# Side-chain choices in a minibinder against a DUF1330 protein

The target is a DUF1330 domain-containing protein from Alphaproteobacteria.

Target sequence: MAAYVIIMREESIQDQEALAEYMRRAMESPFNPKMKILAFYGASETTEGKAPDGVVIMEFPTMEDAKEWYDSPHYREARKFRHKAAPNRDIFVEGFVMPTA

The starting design is a helical minibinder of 92 residues: SRRELERRFREVTRRYEESKRELERLSGYIGDHPKMRMLHNMAGSALGNLEYQINIVKKDPRELAYYINKIDDAANMIGYLLEKMRKIAAAQ

In silico complex, binder last:
Amino acid sequence: MAAYVIIMREESIQDQEALAEYMRRAMESPFNPKMKILAFYGASETTEGKAPDGVVIMEFPTMEDAKEWYDSPHYREARKFRHKAAPNRDIFVEGFVMPTA
Amino acid sequence: SRRELERRFREVTRRYEESKRELERLSGYIGDHPKMRMLHNMAGSALGNLEYQINIVKKDPRELAYYINKIDDAANMIGYLLEKMRKIAAAQ
Repeated sequence: MAAYVIIMREESIQDQEALAEYMRRAMESPFNPKMKILAFYGASETTEGKAPDGVVIMEFPTMEDAKEWYDSPHYREARKFRHKAAPNRDIFVEGFVMPTA
Repeated sequence: SRRELERRFREVTRRYEESKRELERLSGYIGDHPKMRMLHNMAGSALGNLEYQINIVKKDPRELAYYINKIDDAANMIGYLLEKMRKIAAAQ
């Protein structure tokens, strides 16, 4: 089953230097061929509830692949800076294949 | 102040146009480079959001105070992506 990682930035950036460090570290990481970025801070509209400042959605072949990436030594260090830069909600969710009509 | 918010908006609108041109230029350097293609797609997505938010404020200037930090954040993130893409392109 595919797995999805949803990262929601809850507020505006509070620490620009932390964001810069996160971006540097994240962009220095090895390419992960299992990661498919489905949305990256694209235009969005919130119809109910509090609007996040931005959303990232990633797809991995399995929940295990998603966790392996998220907890990899490199990303484990990098994400500390993303969390320092702004409040975030990081969510793993298992997908399914919707039957066609 | 309102005057300062308007100055910030003019500056970020200029940054948007510059980023748009640079992303178009860098598209010629994607080649068969998976990381460059990924960065180009990420920057394109963030640029589309920046354009979307700028247009909201152009249509309703009362929205400026709410969106200006969001617009600045989007512009800064695009800047980081473009800088990495430039380094990859220069190494080719």

The site on the target combines a helix bearing M23 and M27, strand residues I37 and F40, and a loop bearing F31. Around this hydrophobic surface lie exposed backbone groups and the acidic residues E45 and D53. The binder meets it with helices 2 and 3.

All structures and changes in binding described here are computed predictions, not measurements. Each mutant is compared with the parent sequence, meaning the best design so far, and its substitutions are carried forward only if it improves on that parent.

## The loop contacts of helix 2

The first mutant carries N49S. Binder N49 hydrogen-bonds to the backbone of target Y41 and rests against Y41, G42 and A43. The variant shows reduced predicted binding. Serine keeps the hydrogen bond but no longer lies against Y41, which suggests that the reach of the side chain matters as well as its polarity.

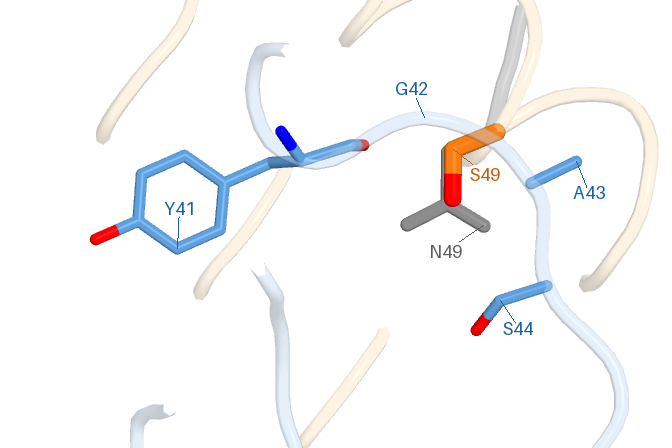
N49S beside target Y41, G42, A43 and S44, with the old side chain in gray, the new one in orange and target residues in blue. Throughout, dashed lines are the polar contacts of just the one model drawn; the description keeps to bonds found in a majority of the models.

P34G replaces a proline that leans on target F31. Introduced into the parent sequence, it produces no net change in predicted binding. Glycine makes no lasting contact and binder M38 also leaves F31, while binder M77 reaches target M23. The lost contacts may be minor, or the new one may offset them.

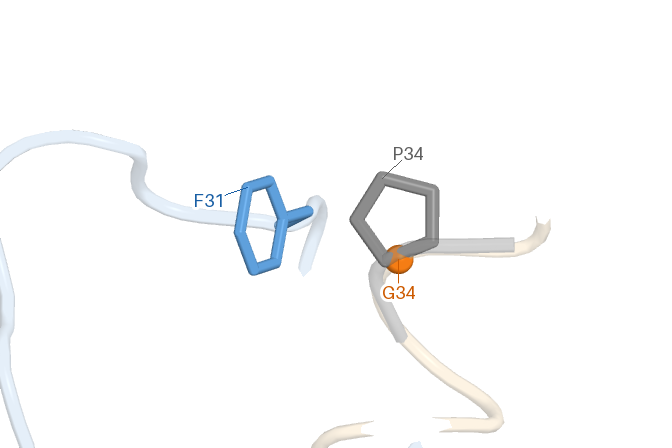
P34G beside target F31.

## Around target F40 and the flanks of the site

L81I alters a helix 3 leucine that touches target M23 and F40. With this substitution, predicted binding comes out stronger, and the mutant becomes the parent sequence. Isoleucine keeps those partners and adds target M27, while binder M77 gains contact with M23. Branching closer to the backbone probably suits the shape of this hydrophobic patch.

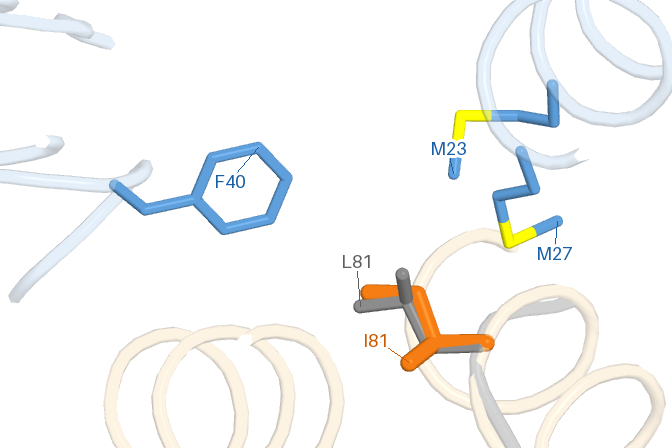
L81I among target M23, M27 and F40.

S45I replaces a helix 2 serine that sits against target F40 and hydrogen-bonds to its backbone. The prediction is that it reduces binding. Isoleucine still touches F40 but has no hydroxyl to make the bond, and binder Y52 loses its hydrogen bond to target E45. Added hydrophobic surface apparently cannot replace a polar partner for the backbone.

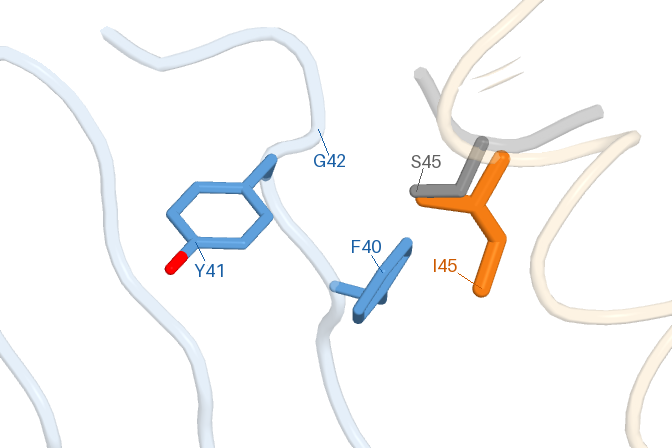
S45I beside target F40, Y41 and G42.

N55D changes a helix 2 residue that has no persistent contact with the target. Predicted binding stays put. Aspartate finds no partner either, so the new charge is probably too remote to matter.

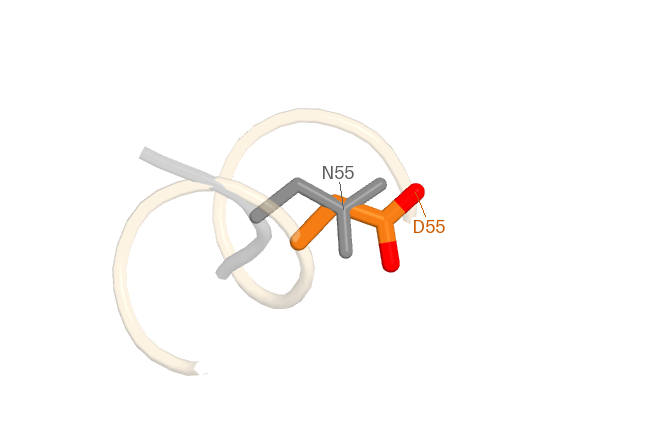
N55D, with no target residue near enough to be drawn.

The next mutant combines M42T and K70S. Binder M42, in helix 2, lies across target I37 and F40, while K70, in helix 3, forms a salt bridge with target D53. The computed effect on binding is unfavorable. Threonine retains the methionine's partners, but serine only grazes D53. The lost charge pair, the smaller hydrophobic side chain or both could be responsible.

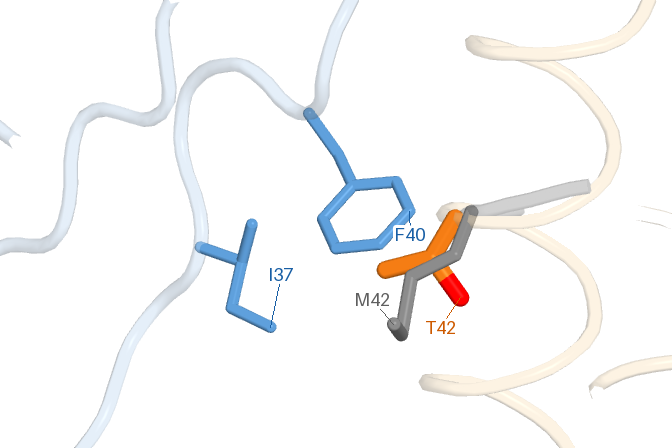
M42T beside target I37 and F40.

## The charged rim

K84E reverses the charge of a helix 3 lysine that rests on target M27 and pairs with target E28. The variant shows essentially unchanged predicted binding. Glutamate keeps the M27 contact without the salt bridge, suggesting that this charge pair adds little, as is common where water competes for the charges.

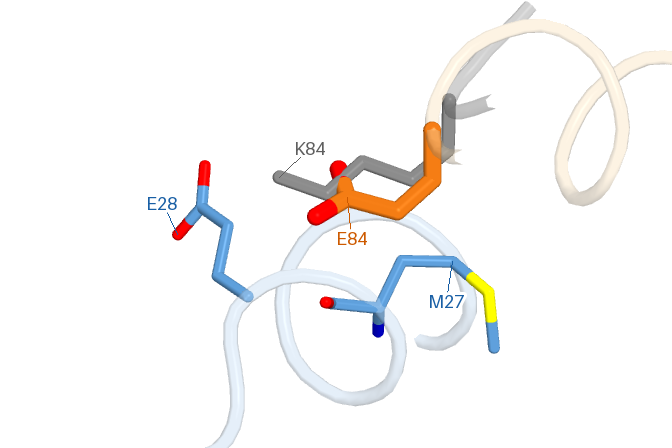
K84E beside target M27 and E28.

K70R exchanges the lysine paired with target D53 for another basic residue. In the parent sequence, it produces no net change in modelled binding. Arginine preserves the salt bridge and also lies against D53, so either positive side chain seems to serve.

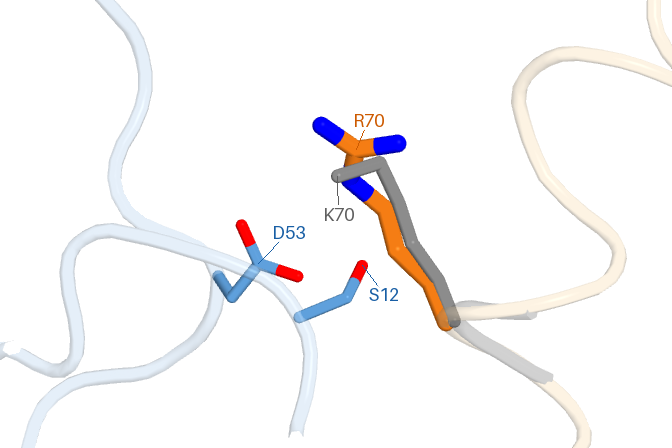
K70R near target S12 and D53.

K35Y and M77L come together. Binder K35, in helix 2, hydrogen-bonds to the backbone of target M27 and S29, and M77, in helix 3, contacts target M23, F40 and Y41. Predicted binding comes out about equal to the parent's. Tyrosine keeps the bond to M27 and trades S29 for contact with F31, while leucine retains the methionine's partners. Binder D73 switches from target Q16 to R9, and binder K84 from target E28 to the M27 backbone. Both substitutions may be tolerated, or their effects may cancel.

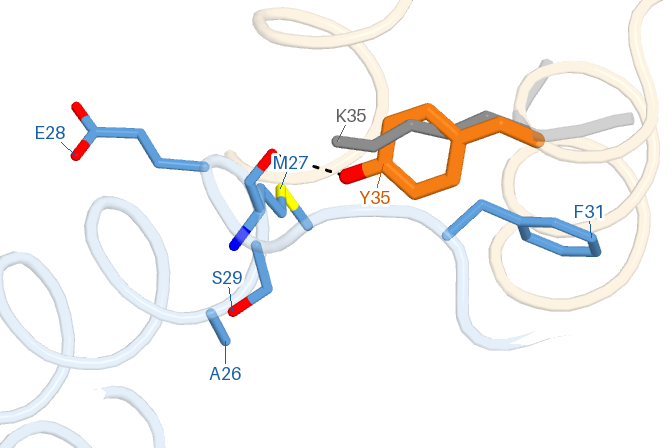
K35Y beside target M27, E28, S29 and F31.

## Helix 3 and the target helix

M77L is next paired with D73A. Binder M77 has the contacts just described. D73 touches target I13 and hydrogen-bonds to its backbone and to Q16, although it lies near the like charge of target D53. The pair is predicted to reduce binding. Leucine again keeps its contacts, but alanine scarcely reaches I13, and binder N76 takes over the bond to Q16. Losing the aspartate's hydrogen bonds is a plausible cause, though neither substitution is tested alone.

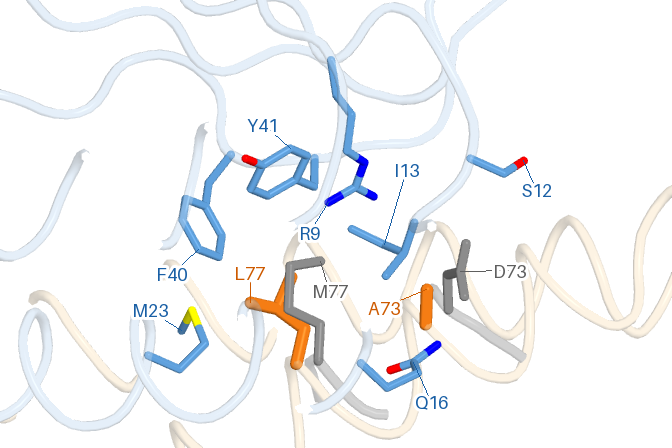
M77L and D73A with target I13, Q16, M23, F40 and Y41.

L23N and Y80F change a helix 1 leucine with no stable target contact and a helix 3 tyrosine that rests on target A20 and M23. Predicted binding goes up, and both substitutions join L81I in the parent sequence. Phenylalanine keeps the tyrosine's contacts and adds target R24, and binder K70 gains a hydrogen bond to target S12. The ring may settle better against the target helix without its hydroxyl. Binder N23 stays off the interface but could act through the fold, so the credit cannot be divided.

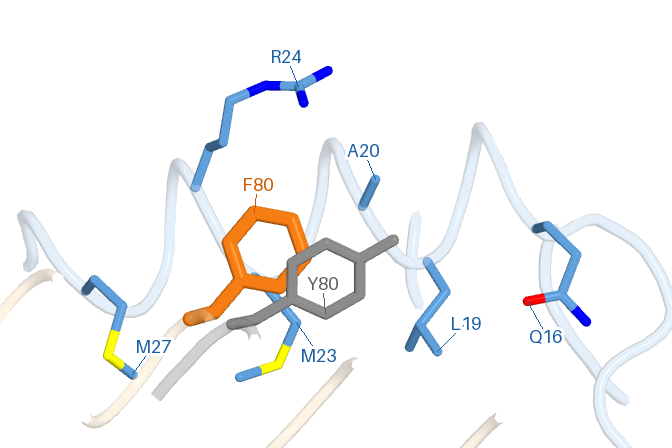
Y80F beside target residues including A20, M23 and R24.

## Across the face of helices 2 and 3

M38L and N49F both lie in helix 2. Binder M38 touches target F31 and I37, while N49 bonds to the target Y41 backbone and contacts G42 and A43. The predicted result for binding is unfavorable. Leucine only brushes I37, and phenylalanine covers Y41 through A43 without the hydrogen bond. Binder P34 and K35 lose F31 and M42 loses I37, although Y52 and D73 gain contacts. Looser packing and the missing bond may both contribute.

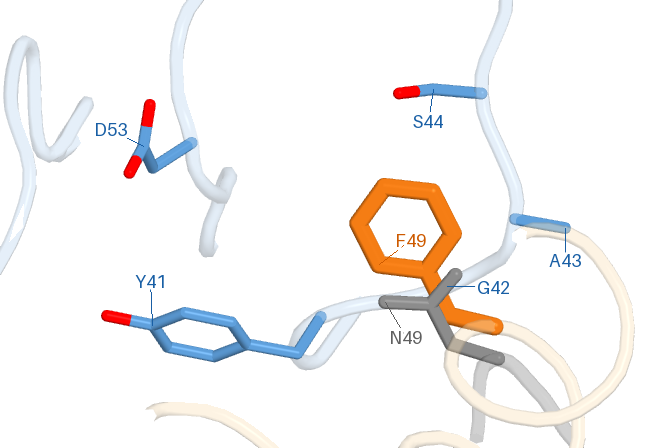
N49F near target Y41, G42, A43 and D53.

I81L with K84E restores the original leucine and repeats the charge reversal. In this parent, binder I81 contacts target M27 and F40, and K84 contacts M27 and pairs with E28. The variant shows reduced predicted binding. Leucine touches only target M23, the salt bridge disappears, and several peripheral contacts shift. Because K84E alone is neutral in the earlier parent and L81I alone is a gain, the reversion is the likelier cause.

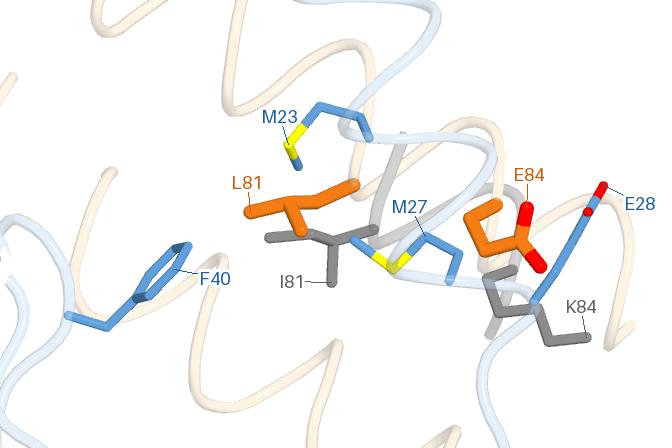
I81L and K84E with target M23, M27, E28 and F40.

S45Y and K84R replace the serine bonded to the target F40 backbone and the lysine that meets target M27 and E28. Together they produce a loss in predicted binding. Tyrosine lies on F40 and G42 without the hydrogen bond, and arginine exchanges the E28 salt bridge for a bond to the M27 backbone. Binder M38, L39 and N49 also lose contacts. As with S45I, a bulky replacement for serine may fit poorly, although K84R could share the cost.

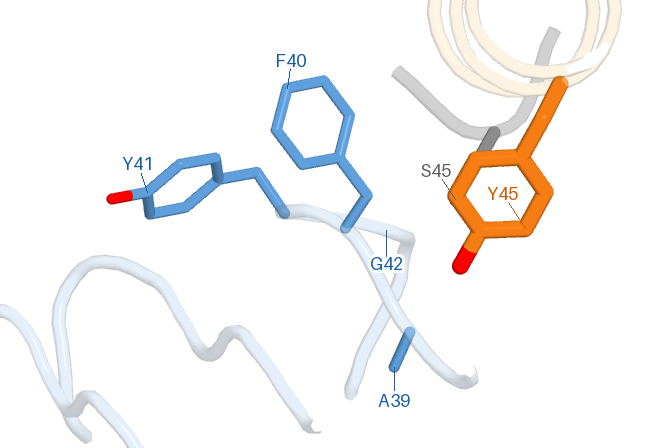
S45Y beside target A39, F40, Y41 and G42.

K35Q replaces a lysine that bonds to the backbone of target M27 and S29 and, in this parent, touches F31. Computed binding comes out about equal to the parent's. Glutamine keeps only the F31 contact, while binder I81 gains target M23 and binder K84 moves from E28 to the M27 backbone. The hydrogen bonds of K35 appear dispensable, or readily compensated.

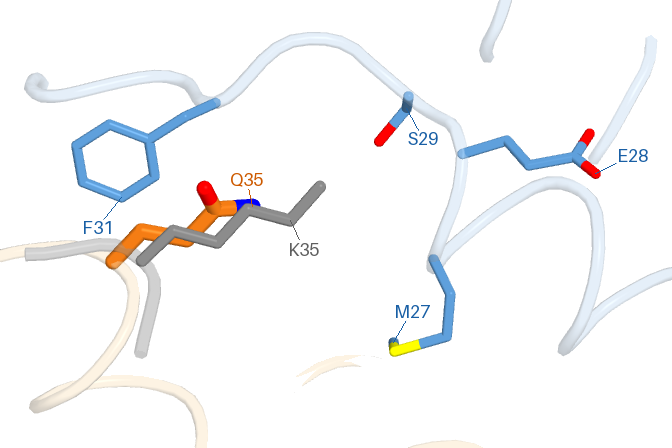
K35Q beside target M27, E28, S29 and F31.

## The target strand and its adjoining loop

M42F puts an aromatic ring in place of the methionine spanning target I37 and F40. It is predicted to reduce binding. Phenylalanine reaches the same residues, but binder P34 and K35 lose target F31 and M38 loses I37, while Y52 and D73 gain contacts at the far end of the site. The rigid ring probably shifts helix 2 where flexible methionine can adapt.

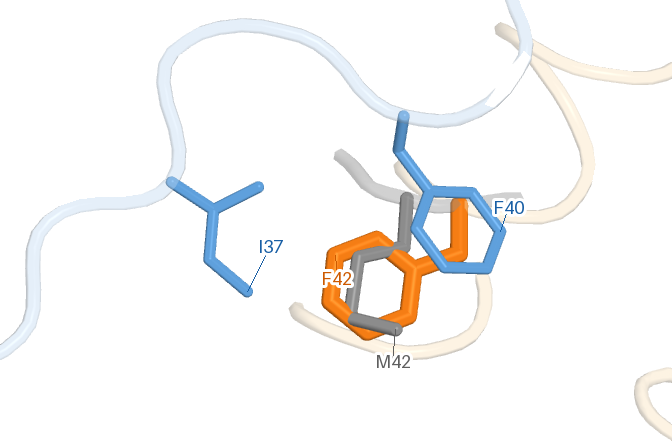
M42F beside target I37 and F40.

M42R and N49D place charges at the methionine covering target I37 and F40 and at the asparagine bonded to the target Y41 backbone. Predicted binding goes down sharply. The complex cannot be modelled with confidence, so there are no new contacts to explain the result. On chemical grounds, burying arginine against hydrophobic residues should be costly, and aspartate lacks asparagine's hydrogen bond donor.

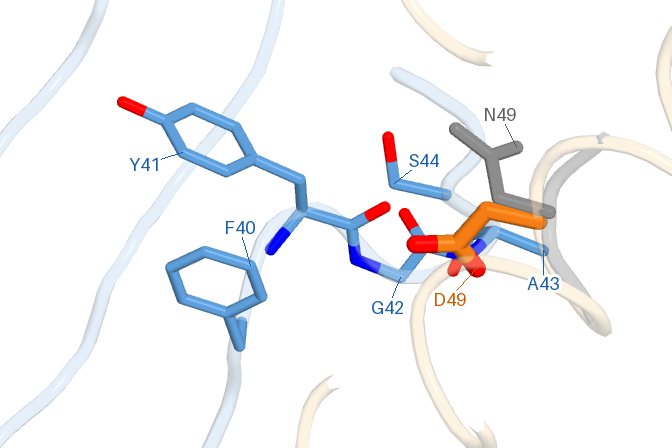
N49D, with the mutant laid onto the parent's pose, near target F40, Y41, G42 and A43.

N49F now appears alone, replacing the amide that bonds to target Y41 and touches G42 and A43. The computed verdict on binding is unfavorable. The ring contacts all of these residues but cannot form the hydrogen bond, and a new bond from binder D73 to the target I13 backbone does not make up the difference. Taken with N49S, this suggests that the position needs both asparagine's size and its polarity.

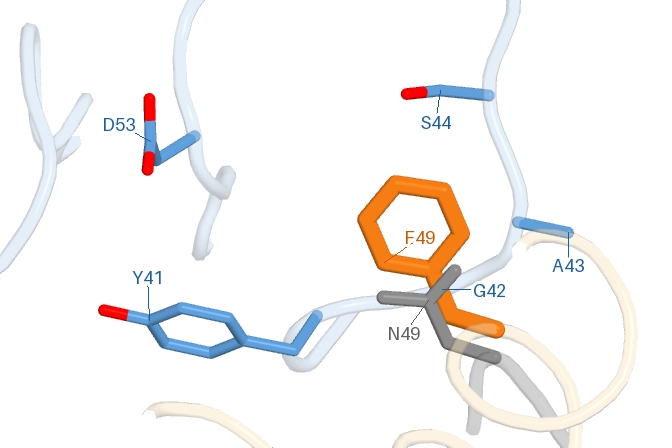
N49F beside target Y41, G42, A43, S44 and D53.

## The interface as a whole

The best design carries L23N, Y80F and L81I, and its predicted binding is far better than that of the starting design.

Final sequence: SRRELERRFREVTRRYEESKRENERLSGYIGDHPKMRMLHNMAGSALGNLEYQINIVKKDPRELAYYINKIDDAANMIGFILEKMRKIAAAQ

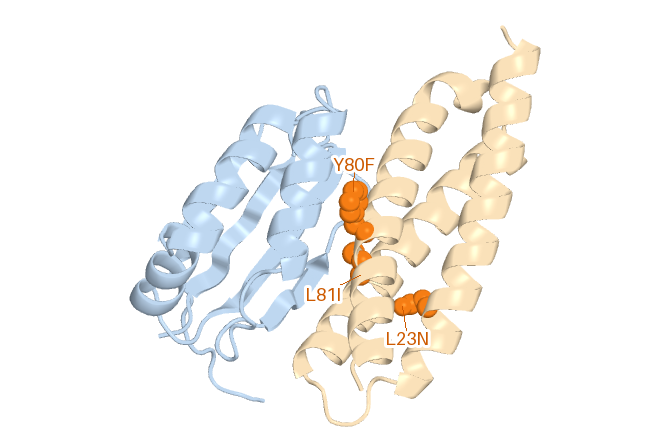
The final complex, with the target in pale blue, the binder in pale orange and the side chains that differ from the start as orange spheres.

The predictions favor a closely fitted hydrophobic center. On binder helix 3, isoleucine is preferred to leucine at position 81, against target M27 and F40, with M77 alongside. Phenylalanine at 80 lies along the target helix, though its benefit is seen only together with L23N. On helix 2, the favored designs keep flexible methionines at 38 and 42 over target F31, I37 and F40.

Beside this center, the predictions favor compact polar side chains that bond to the target backbone, namely serine at binder position 45 and asparagine at 49. Less certainly, since the losses come from paired substitutions, they favor a positive residue at 70 facing target D53 and aspartate at 73 near target I13 and Q16. Binder positions 34, 35, 55 and 84 tolerate the single substitutions tried. The changes to avoid are bulky residues at 45 or 49, a shorter side chain at 49, an aromatic ring at 42 and, above all, charges introduced at 42 and 49 together.